Side-chain changes in a minibinder against an actinomycete HTH cro/C1-type protein

The starting design was a helical, 82-residue minibinder that used its first two helices to sit against an arginine-rich loop of its target, an HTH cro/C1-type domain-containing protein from Actinomycetes. All structures and binding effects described here were computed, and none was measured.

Target sequence: MERNAELGDFLRTRRARMSPADAGVAPGGGVRRVPGLRREEVAYVAGVSTDYYTRLEQGRHPNVSEAVLDAVARALRLDDDERGHLFDLARPRTTRPRRHRVERVQRVRPEVHQMLDFLNGVSPAFVANHRQDVLAANQLARALITDWDKLPYRERNFARYVLLDPGARELYLNWREVAETVVADLRLEAGRHPDDARLNELIGEAVVKVPEFGSWWDSHRVAQCVHGTQRFQHPVVGEITLHHETLVFPADPGQTVCVYTAEPGSASAQALALLASWSAPENTAAPEPAEADPGAA

Starting binder: GDDDEDEEEKKEILREVLEDLEYALEYGAFGYGSLVDFLEEYGKDDPNLPDIDLEKIAKHPSEITDEEVREWIEKLEEYLEQ

Predicted structure:
């Protein structure tokens, strides 16, 4: 029987961060040798035997019911991302061999390309998939972050930029916070897509090349990147603070759109407008409008 | 046999790659990924496949022209007719 080491490691790290008070467990007798909950305390709160929970943490229980997973998630006070990760790690794996390694292009719908175009000059925006490949980006996003159009196909990836590109450490004033969030998202997606060779290659490269990556990865922190603030020291326009939001379309559940905005009337809004002007293609002018009277509505 | 099934599977994959190249004509380098994968998977073992410059696609995708992509499509379509 194959061990589910990832599941066990995740459970252990989440148990270690808790106190008996967090779980609603009275302190037991005897000396507490560890800072987190004991296995028997998690088992008690989850309604399973200590032997059962111990085997679960050892990765030696291949068929865990959803009811037990829910109870363990509640006992460990897992948030929604962590609970989803627990269920992903517990899912039975198939060993069906892949017949070929050709991945179809993940197309961005024409309507989404049009939305990116409408936002160009106003808000940086790009489309990403689960492993943070950049599938499409407007000109302003390429000017703000990096010009993915000029990168090799396999390097067109937001997580790769943040973790591996030396320019990212200079671009993001809060680089460590951004990088930790990226790693937490990658760990969540690795649980969802254990057989994604390209995701695994990115993780493997980051392990080798990014000194901080190992400790972040081994913490088993998981979180989706859904919104927040990024602070840039941009080489052209200087300091910019932008809020970002993540949009999902029901028709494209594997794709997200990341959109950046600046506080209206702020210095960052002025800097973004300046960046838009400087990045505009000089030879891609809109047709010159004809001189005309204002028409009726 | 198994060889006939493998050859038909390869041709089915290539038809999908051709659809992705049509996408690439409209949206540029974002659509070349399946062609790269296909040539890496099958290109060394099939001398009848056209010689398409993987290094250019991988390292200089912004230099690829629409005419080059149309030439690739034509050559790959000719391959499918064999």
């Amino acid at each position: 029987m194959e061990r589910n080491a990832e599941l066990g490691d995740f459970l252990r790290t989440r148990r270690a961060r808790m106190s008996p008070a967090d779980a609603g467990v009275a302190p037991g007798g005897g000396v507490r040798r560890v800072p987190g909950l004991r296995r028997e305390e998690v088992a008690y709160v989850a309604g399973v035997s200590t032997d059962y929970y111990t085997r679960l943490e050892q990765g030696r229980h291949p068929n865990v019911s959803e009811a037990v997973l829910d109870a363990v998630a509640r006992a460990l006070r897992l948030d929604d991302d962590e609970r989803g990760h627990l269920f992903d790690l517990a899912r039975p794996r198939t060993t069906r061999p892949r017949r070929h390694r050709v991945e179809r292009v993940q197309r961005v719908r024409p309507e989404v390309h049009q939305m990116l175009d409408f936002l160009n000059g106003v808000s940086p925006a790009f489309v990403a998939n689960h492993r943070q490949d950049v599938l499409a980006a407007n000109q302003l996003a390429r000017a703000l972050i990096t010009d993915w159009d000029k990168l090799p196909y396999r390097e067109r990836n937001f997580a790769r930029y943040v973790l591996l590109d030396p320019g990212a450490r200079e671009l993001y004033l809060n680089w460590r916070e951004v990088a930790e969030t990226v790693v937490a998202d990658l760990r969540l997606e690795a649980g969802r897509h254990p057989d994604d060779a390209r995701l695994n290659e990115l993780i493997g490269e980051a392990v080798v090349k990014v000194p901080e990556f190992g400790s972040w990865w081994d913490s088993h922190r998981v979180a989706q990147c859904v919104h927040g603030t990024q602070r840039f020291q941009h080489p052209v326009v200087g300091e910019i603070t932008l809020h970002h939001e993540t949009l999902v379309f029901p028709a494209d559940p594997g794709q997200t759109v990341c959109v950046y905005t600046a506080e209206p009337g702020s210095a960052s809004a002025q800097a973004l407008a300046l960046l838009a002007s400087w990045s505009a293609p000089e030879n891609t002018a809109a047709p010159e409008p004809a001189e005309a009277d204002p028409g009726a509505a | 046999g198994d060889d006939d099934e493998d050859e038909e599977e390869k041709k089915e994959i290539l038809r999908e790659v051709l659809e992705d190249l049509e996408y690439a004509l409209e949206y540029g380098a974002f659509g070349y990924g399946s062609l790269v994968d296909f040539l890496e998977e099958y290109g060394k073992d099939d001398p009848n496949l056209p010689d398409i410059d993987l290094e250019k696609i991988a390292k200089h995708p912004s230099e690829i022209t629409d005419e080059e992509v149309r030439e690739w499509i034509e050559k790959l379509e000719e391959y499918l007719e064999q």

Residues numbered 99 and up belong to the target, and lower numbers to the binder. Helix 1 followed the loop, with E9 near R99, I13 against H100 and V102, E19 and D20 near R104 and R107, and two tyrosines reaching H113. Helix 2 covered V102 and brought acidic side chains to R101, R154 and R198. Each round altered the best design so far, called the parent sequence.

Round 1 tried Y27→R, replacing a helix 1 tyrosine that rested against the target's H113. The variant was predicted to lose affinity and was dropped. The arginine formed a salt bridge with D117, but the binder moved, and although it picked up contacts with V105 and R107, I13 left H100 and both E16 and E19 left R104. The new ion pair apparently did not make up for the lost ring and the altered seating.

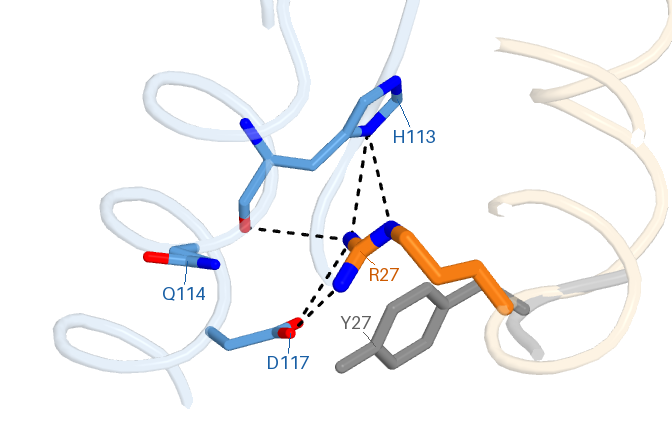
Y27→R near target H113, Q114 and D117, with the old binder laid onto the new pose and the old side chain in gray, the new one in orange and target residues in blue. In every panel, a dashed line is a polar contact in that particular model; the discussion ignores those that don't recur across predictions.

Round 2 made E16→W + V17→K in helix 1, where E16 lay against R104 and V17 grazed V102. The pair probably left the binder binding far less tightly, and it was discarded. No reliable bound structure emerged, so neither the added bulk nor the added charge could be singled out.

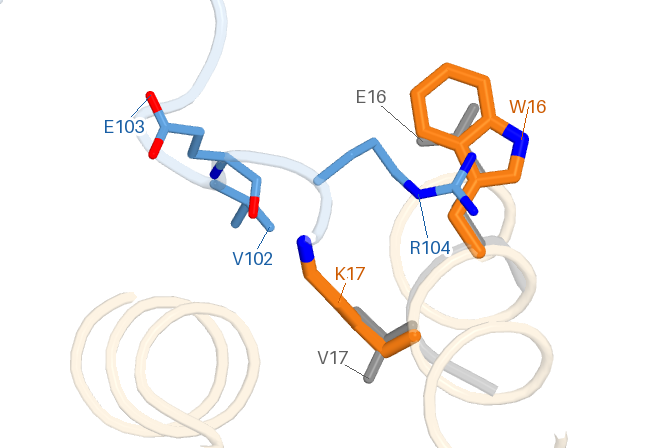
E16→W + V17→K laid onto the earlier pose, beside target V102, E103 and R104.

Round 3 tested D37→E in helix 2. The aspartate touched V102, hydrogen-bonded to the E103 backbone and formed salt bridges with R154 and R198. The variant was expected to be about as able to bind as before, and the parent stayed. The longer acid kept V102, the backbone bond and R198, and added a hydrogen bond to Y153, but it lost R154 and approached the like charge of E103. Those gains and losses may have cancelled.

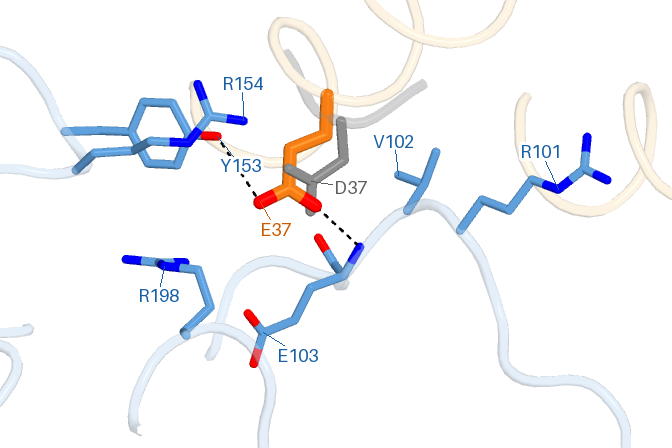
D37→E among target V102, E103, Y153, R154 and R198.

Round 4 combined Y23→E + G33→K. In helix 1, Y23 lay over V105 and R107 and hydrogen-bonded to H113 and the V108 backbone, while G33 in helix 2 just brushed V105, Y153 and R198. The predicted effect was a much looser hold, and neither change was kept. The complex could not be modelled with confidence. Losing a well-connected ring could have done it, as could putting a long side chain where glycine had left little room.

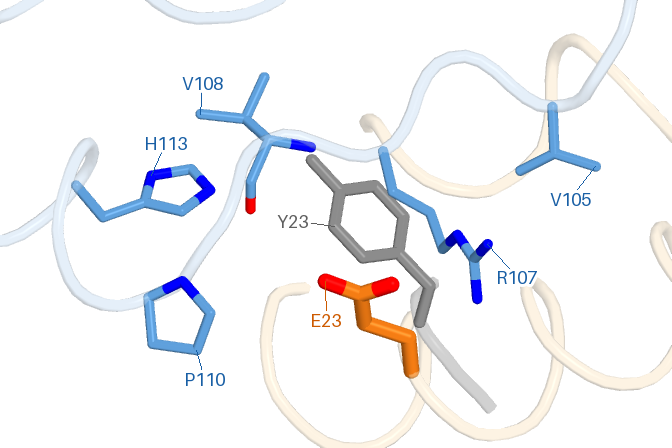
Y23→E beside target V105, R107, V108 and H113.

Round 5 brought E9→Y + E19→D to helix 1. E9 paired with R99, and E19 made a salt bridge with R104 and a backbone hydrogen bond to R107. In the predictions, this set underperformed the parent sequence and was set aside. Y9 met H100 and D19 kept the backbone bond, but both salt bridges disappeared. A neutral ring and a shorter acid seemed poorer partners for the arginines, though their separate costs were unknown.

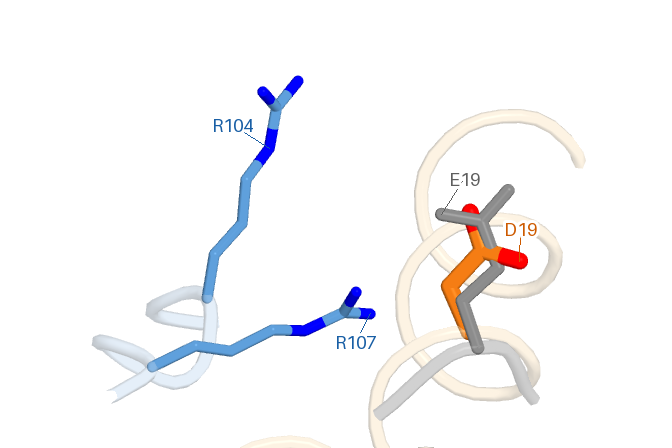
E19→D with target R104 and R107.

Round 6 tried K59→Y at a helix 3 position that only skimmed the target's P152. The variant was computed to lose affinity, so the lysine remained. There was no trustworthy pose to inspect, and the faint original contact did not explain the loss.

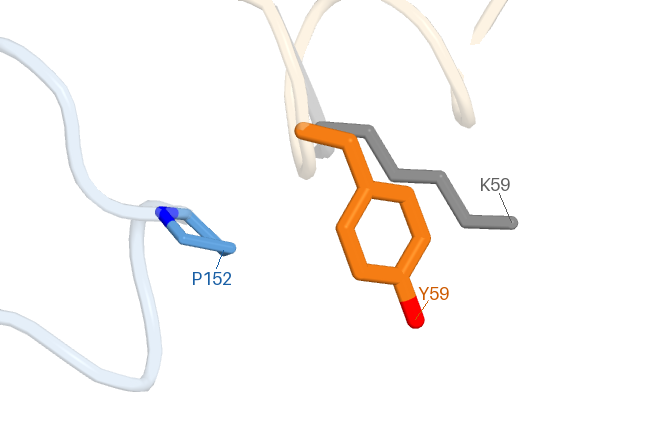
K59→Y laid onto the earlier pose, next to target P152.

Round 7 made Y23→L + G33→I, again replacing the tyrosine that spanned V105 to H113 and the glycine near Y153. Together they probably left the binder binding much less tightly, and both were dropped. Again the placement was uncertain. Hydrophobic replacements had fared as poorly as charged ones, suggesting a need for the tyrosine's ring and hydroxyl, the glycine's small size, or both.

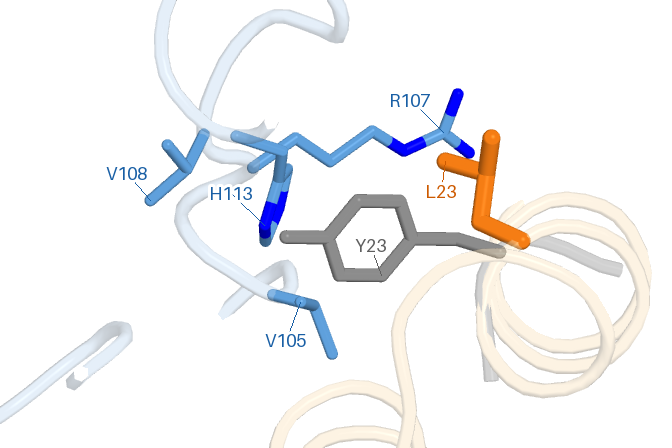
Y23→L laid onto the earlier pose, with target V105, R107, V108 and H113.

Round 8 introduced E9→W + D20→K + A58→M. E9 paired with R99, and A58 in helix 3 grazed P152. D20, in helix 1, bridged R104 and R107, touched V105 and hydrogen-bonded to its backbone. This variant was expected to be far less able to bind, and the parent stood. No dependable complex was found. Reversing a charge between target arginines was the obvious suspect, but it was not tested alone.

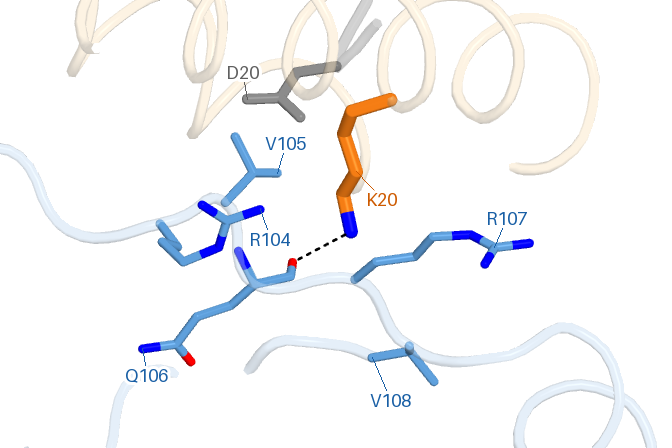
D20→K beside target R104, V105 and R107.

Round 9 tested E16→W by itself, replacing the glutamate that lay against R104. The modelled hold became tighter, and this became the parent sequence. The tryptophan kept R104 and also reached H100, which E9 now touched too. A broad indole ring can lie against both arginine and histidine, which likely suited this stretch of loop. In hindsight, the loss in round 2 pointed to V17→K, at least in that pairing.

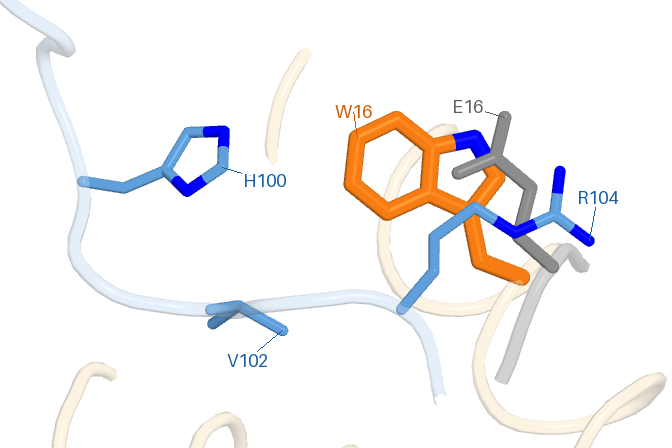
E16→W with target H100, V102 and R104.

Round 10 paired F30→E + K75→E. F30 in helix 2 rested against L135, A136 and R156, while K75 in helix 4 had no lasting contact with the target. The pair was predicted to outperform the parent sequence, and both changes were carried forward. E30 still touched L135 and A136 and added a hydrogen bond to H113. That bond may have helped, and so may the extra negative charge facing a basic site, but neither change was isolated.

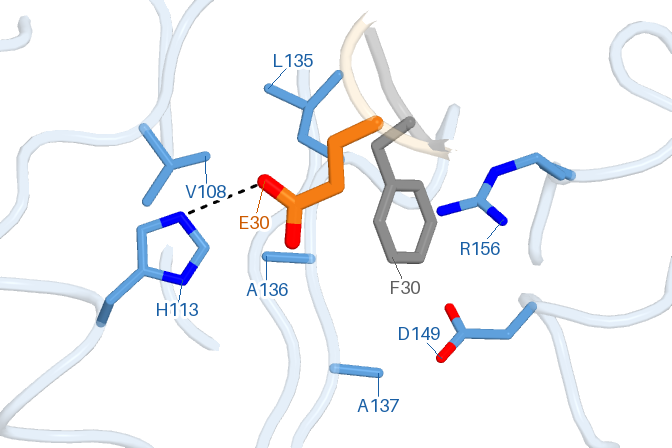
F30→E near target H113, L135, A136 and R156.

Round 11 tried D2→G + Y27→K in helix 1. D2 had no persistent target contact, and Y27 still leaned on H113. The variant lost predicted affinity and was not kept. G2 stayed clear of the target and K27 hardly reached H113. The contacts of E19 with R107 and E30 with L135 also went, as did Y23's hydrogen bond to H113. As in round 1, a flexible cation seemed a poor substitute for the ring, although D2→G may have contributed.

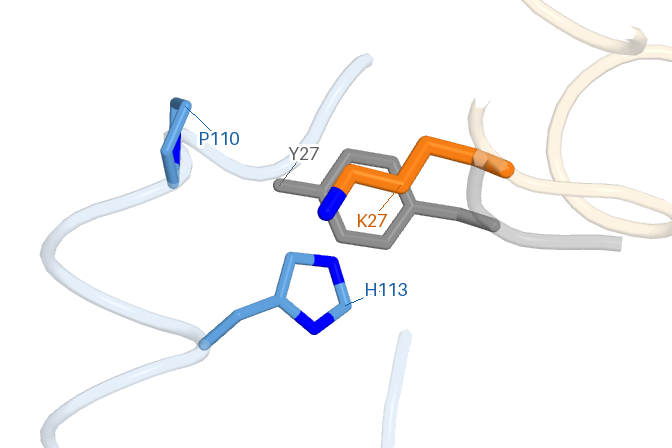
Y27→K beside target P110 and H113.

Round 12 made E9→W + E40→G. E9 paired with R99 and touched H100, and E40 in helix 2 paired with R154. The changes probably left the binder binding less tightly, so the parent stayed. W9 retained only H100, and G40 lost touch with the target. Giving up the salt bridges was a plausible cause, and glycine may also have loosened the helix.

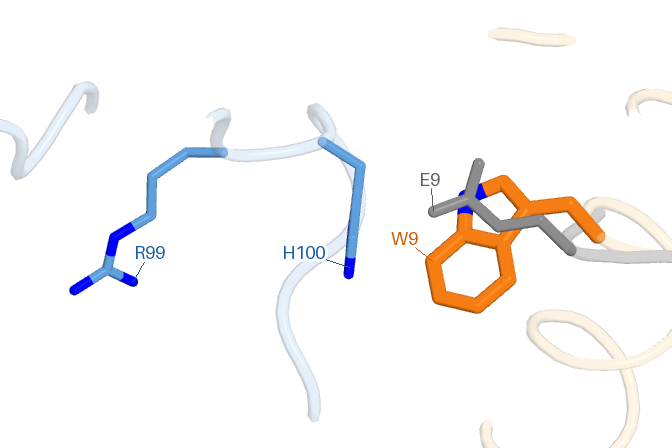
E9→W with target R99 and H100.

Round 13 combined Y27→R + K59→E, replacing the ring against H113 and a lysine that lightly touched K150 and P152. The variant was expected to be far less able to bind and was discarded. E59 only grazed P152, while R27 again found D117 and the binder again moved. Some new contacts formed, but E9 lost its salt bridge to R99, and I13 and W16 left H100. The repeat suggested that reaching D117 disturbed the fit along the loop, though K59→E could have added to the loss.

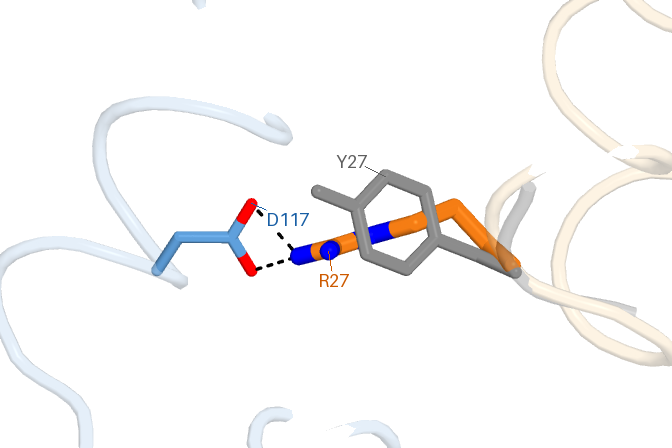
Y27→R and target D117, with the old binder laid onto the new pose.

Round 14 put G33→V + E41→K into helix 2, where G33 brushed V105 and Y153 and E41 now lay against H100. The computed hold was much looser, and neither change survived. V33 met Y153 and K41 met V102, but E9 lost its R99 salt bridge and both E9 and I13 lost H100. Crowding at position 33 would fit rounds 4 and 7, although a lysine beside this basic loop was also suspect.

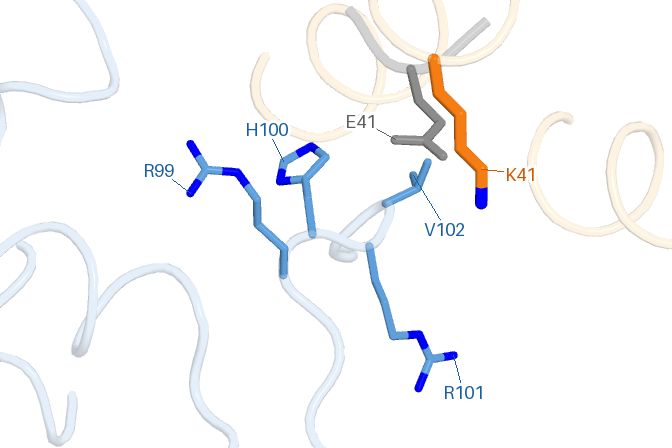
E41→K beside target R99, H100, R101 and V102.

Round 15 tested Y23→F + E30→S. Both old residues hydrogen-bonded to H113, with Y23 also engaging V105, R107 and V108, and E30 touching L135 and A136. The set fell far short of the parent sequence in the predictions and was dropped. F23 kept only R107, and S30 scarcely reached V105. D20 gained a salt bridge to R104, but E19 lost its bridge to R107 and Y27 left H113. Removing the hydroxyl and the carboxylate together likely undid the network around that histidine.

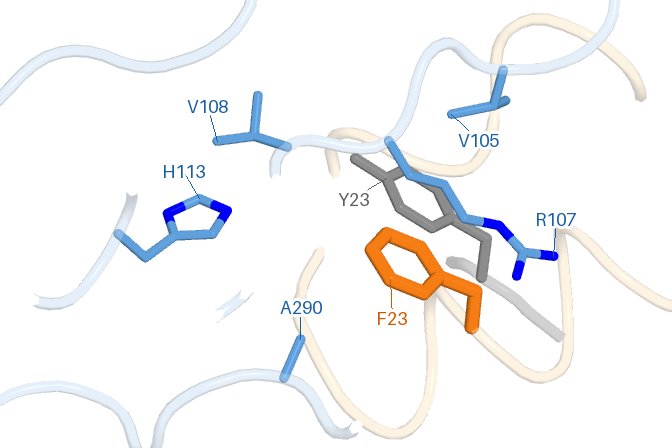
Y23→F with target V105, R107, V108 and H113.

Round 16 made E26→K + I52→F + I73→R, in helix 1, a loop and helix 4 respectively, none in regular contact with the target. The variant was predicted to gain affinity, and all three changes were kept. The new side chains also stayed off the target, while the binder's A29 now met D149 and K59 settled against P152. A subtle adjustment of the fold was possible, but the contacts did not establish a cause.

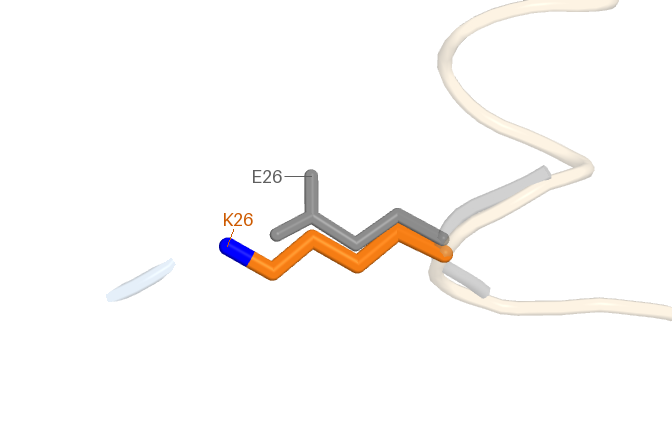
E26→K, with no target residue close enough to be drawn.

The best design overall carried E16→W + E26→K + F30→E + I52→F + I73→R + K75→E. It had a confidently modelled interface and was predicted to bind far better than the start.

Final binder: GDDDEDEEEKKEILRWVLEDLEYALKYGAEGYGSLVDFLEEYGKDDPNLPDFDLEKIAKHPSEITDEEVREWREELEEYLEQ

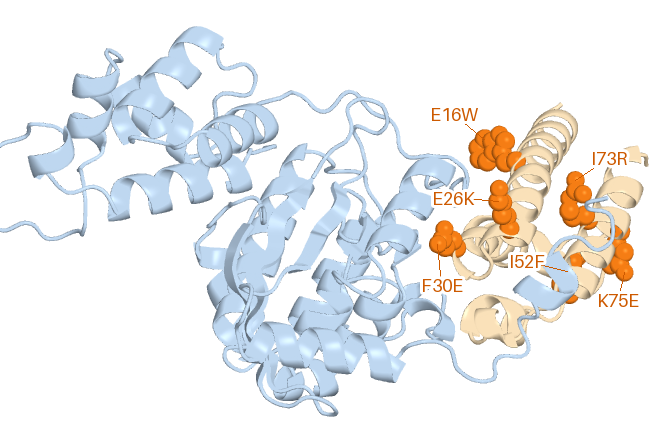
The whole final complex, with the target in pale blue, the binder in pale orange and side chains that differ from the start as orange spheres.

For this target, the predictions favored a binder that met the arginines with acids: E9 for R99, E19 and D20 for R104 and R107, and D37 and E40 for R154 and R198, with glutamate also tolerated at 37. They favored tryptophan at 16 against H100 and R104, the only gain traced to a single change, next to the hydrophobic I13, which stayed throughout. Around H113, the preferred arrangement was tyrosines at 23 and 27 with glutamate at 30.

They argued against arginine or lysine at 27, even with a salt bridge to D117 on offer, and against tyrosine at 59. On the weaker evidence of combined changes, they also discouraged lysine at 17, 20 or 41, aromatics in place of E9, a shorter acid at 19, replacing Y23, and anything larger than glycine at 33.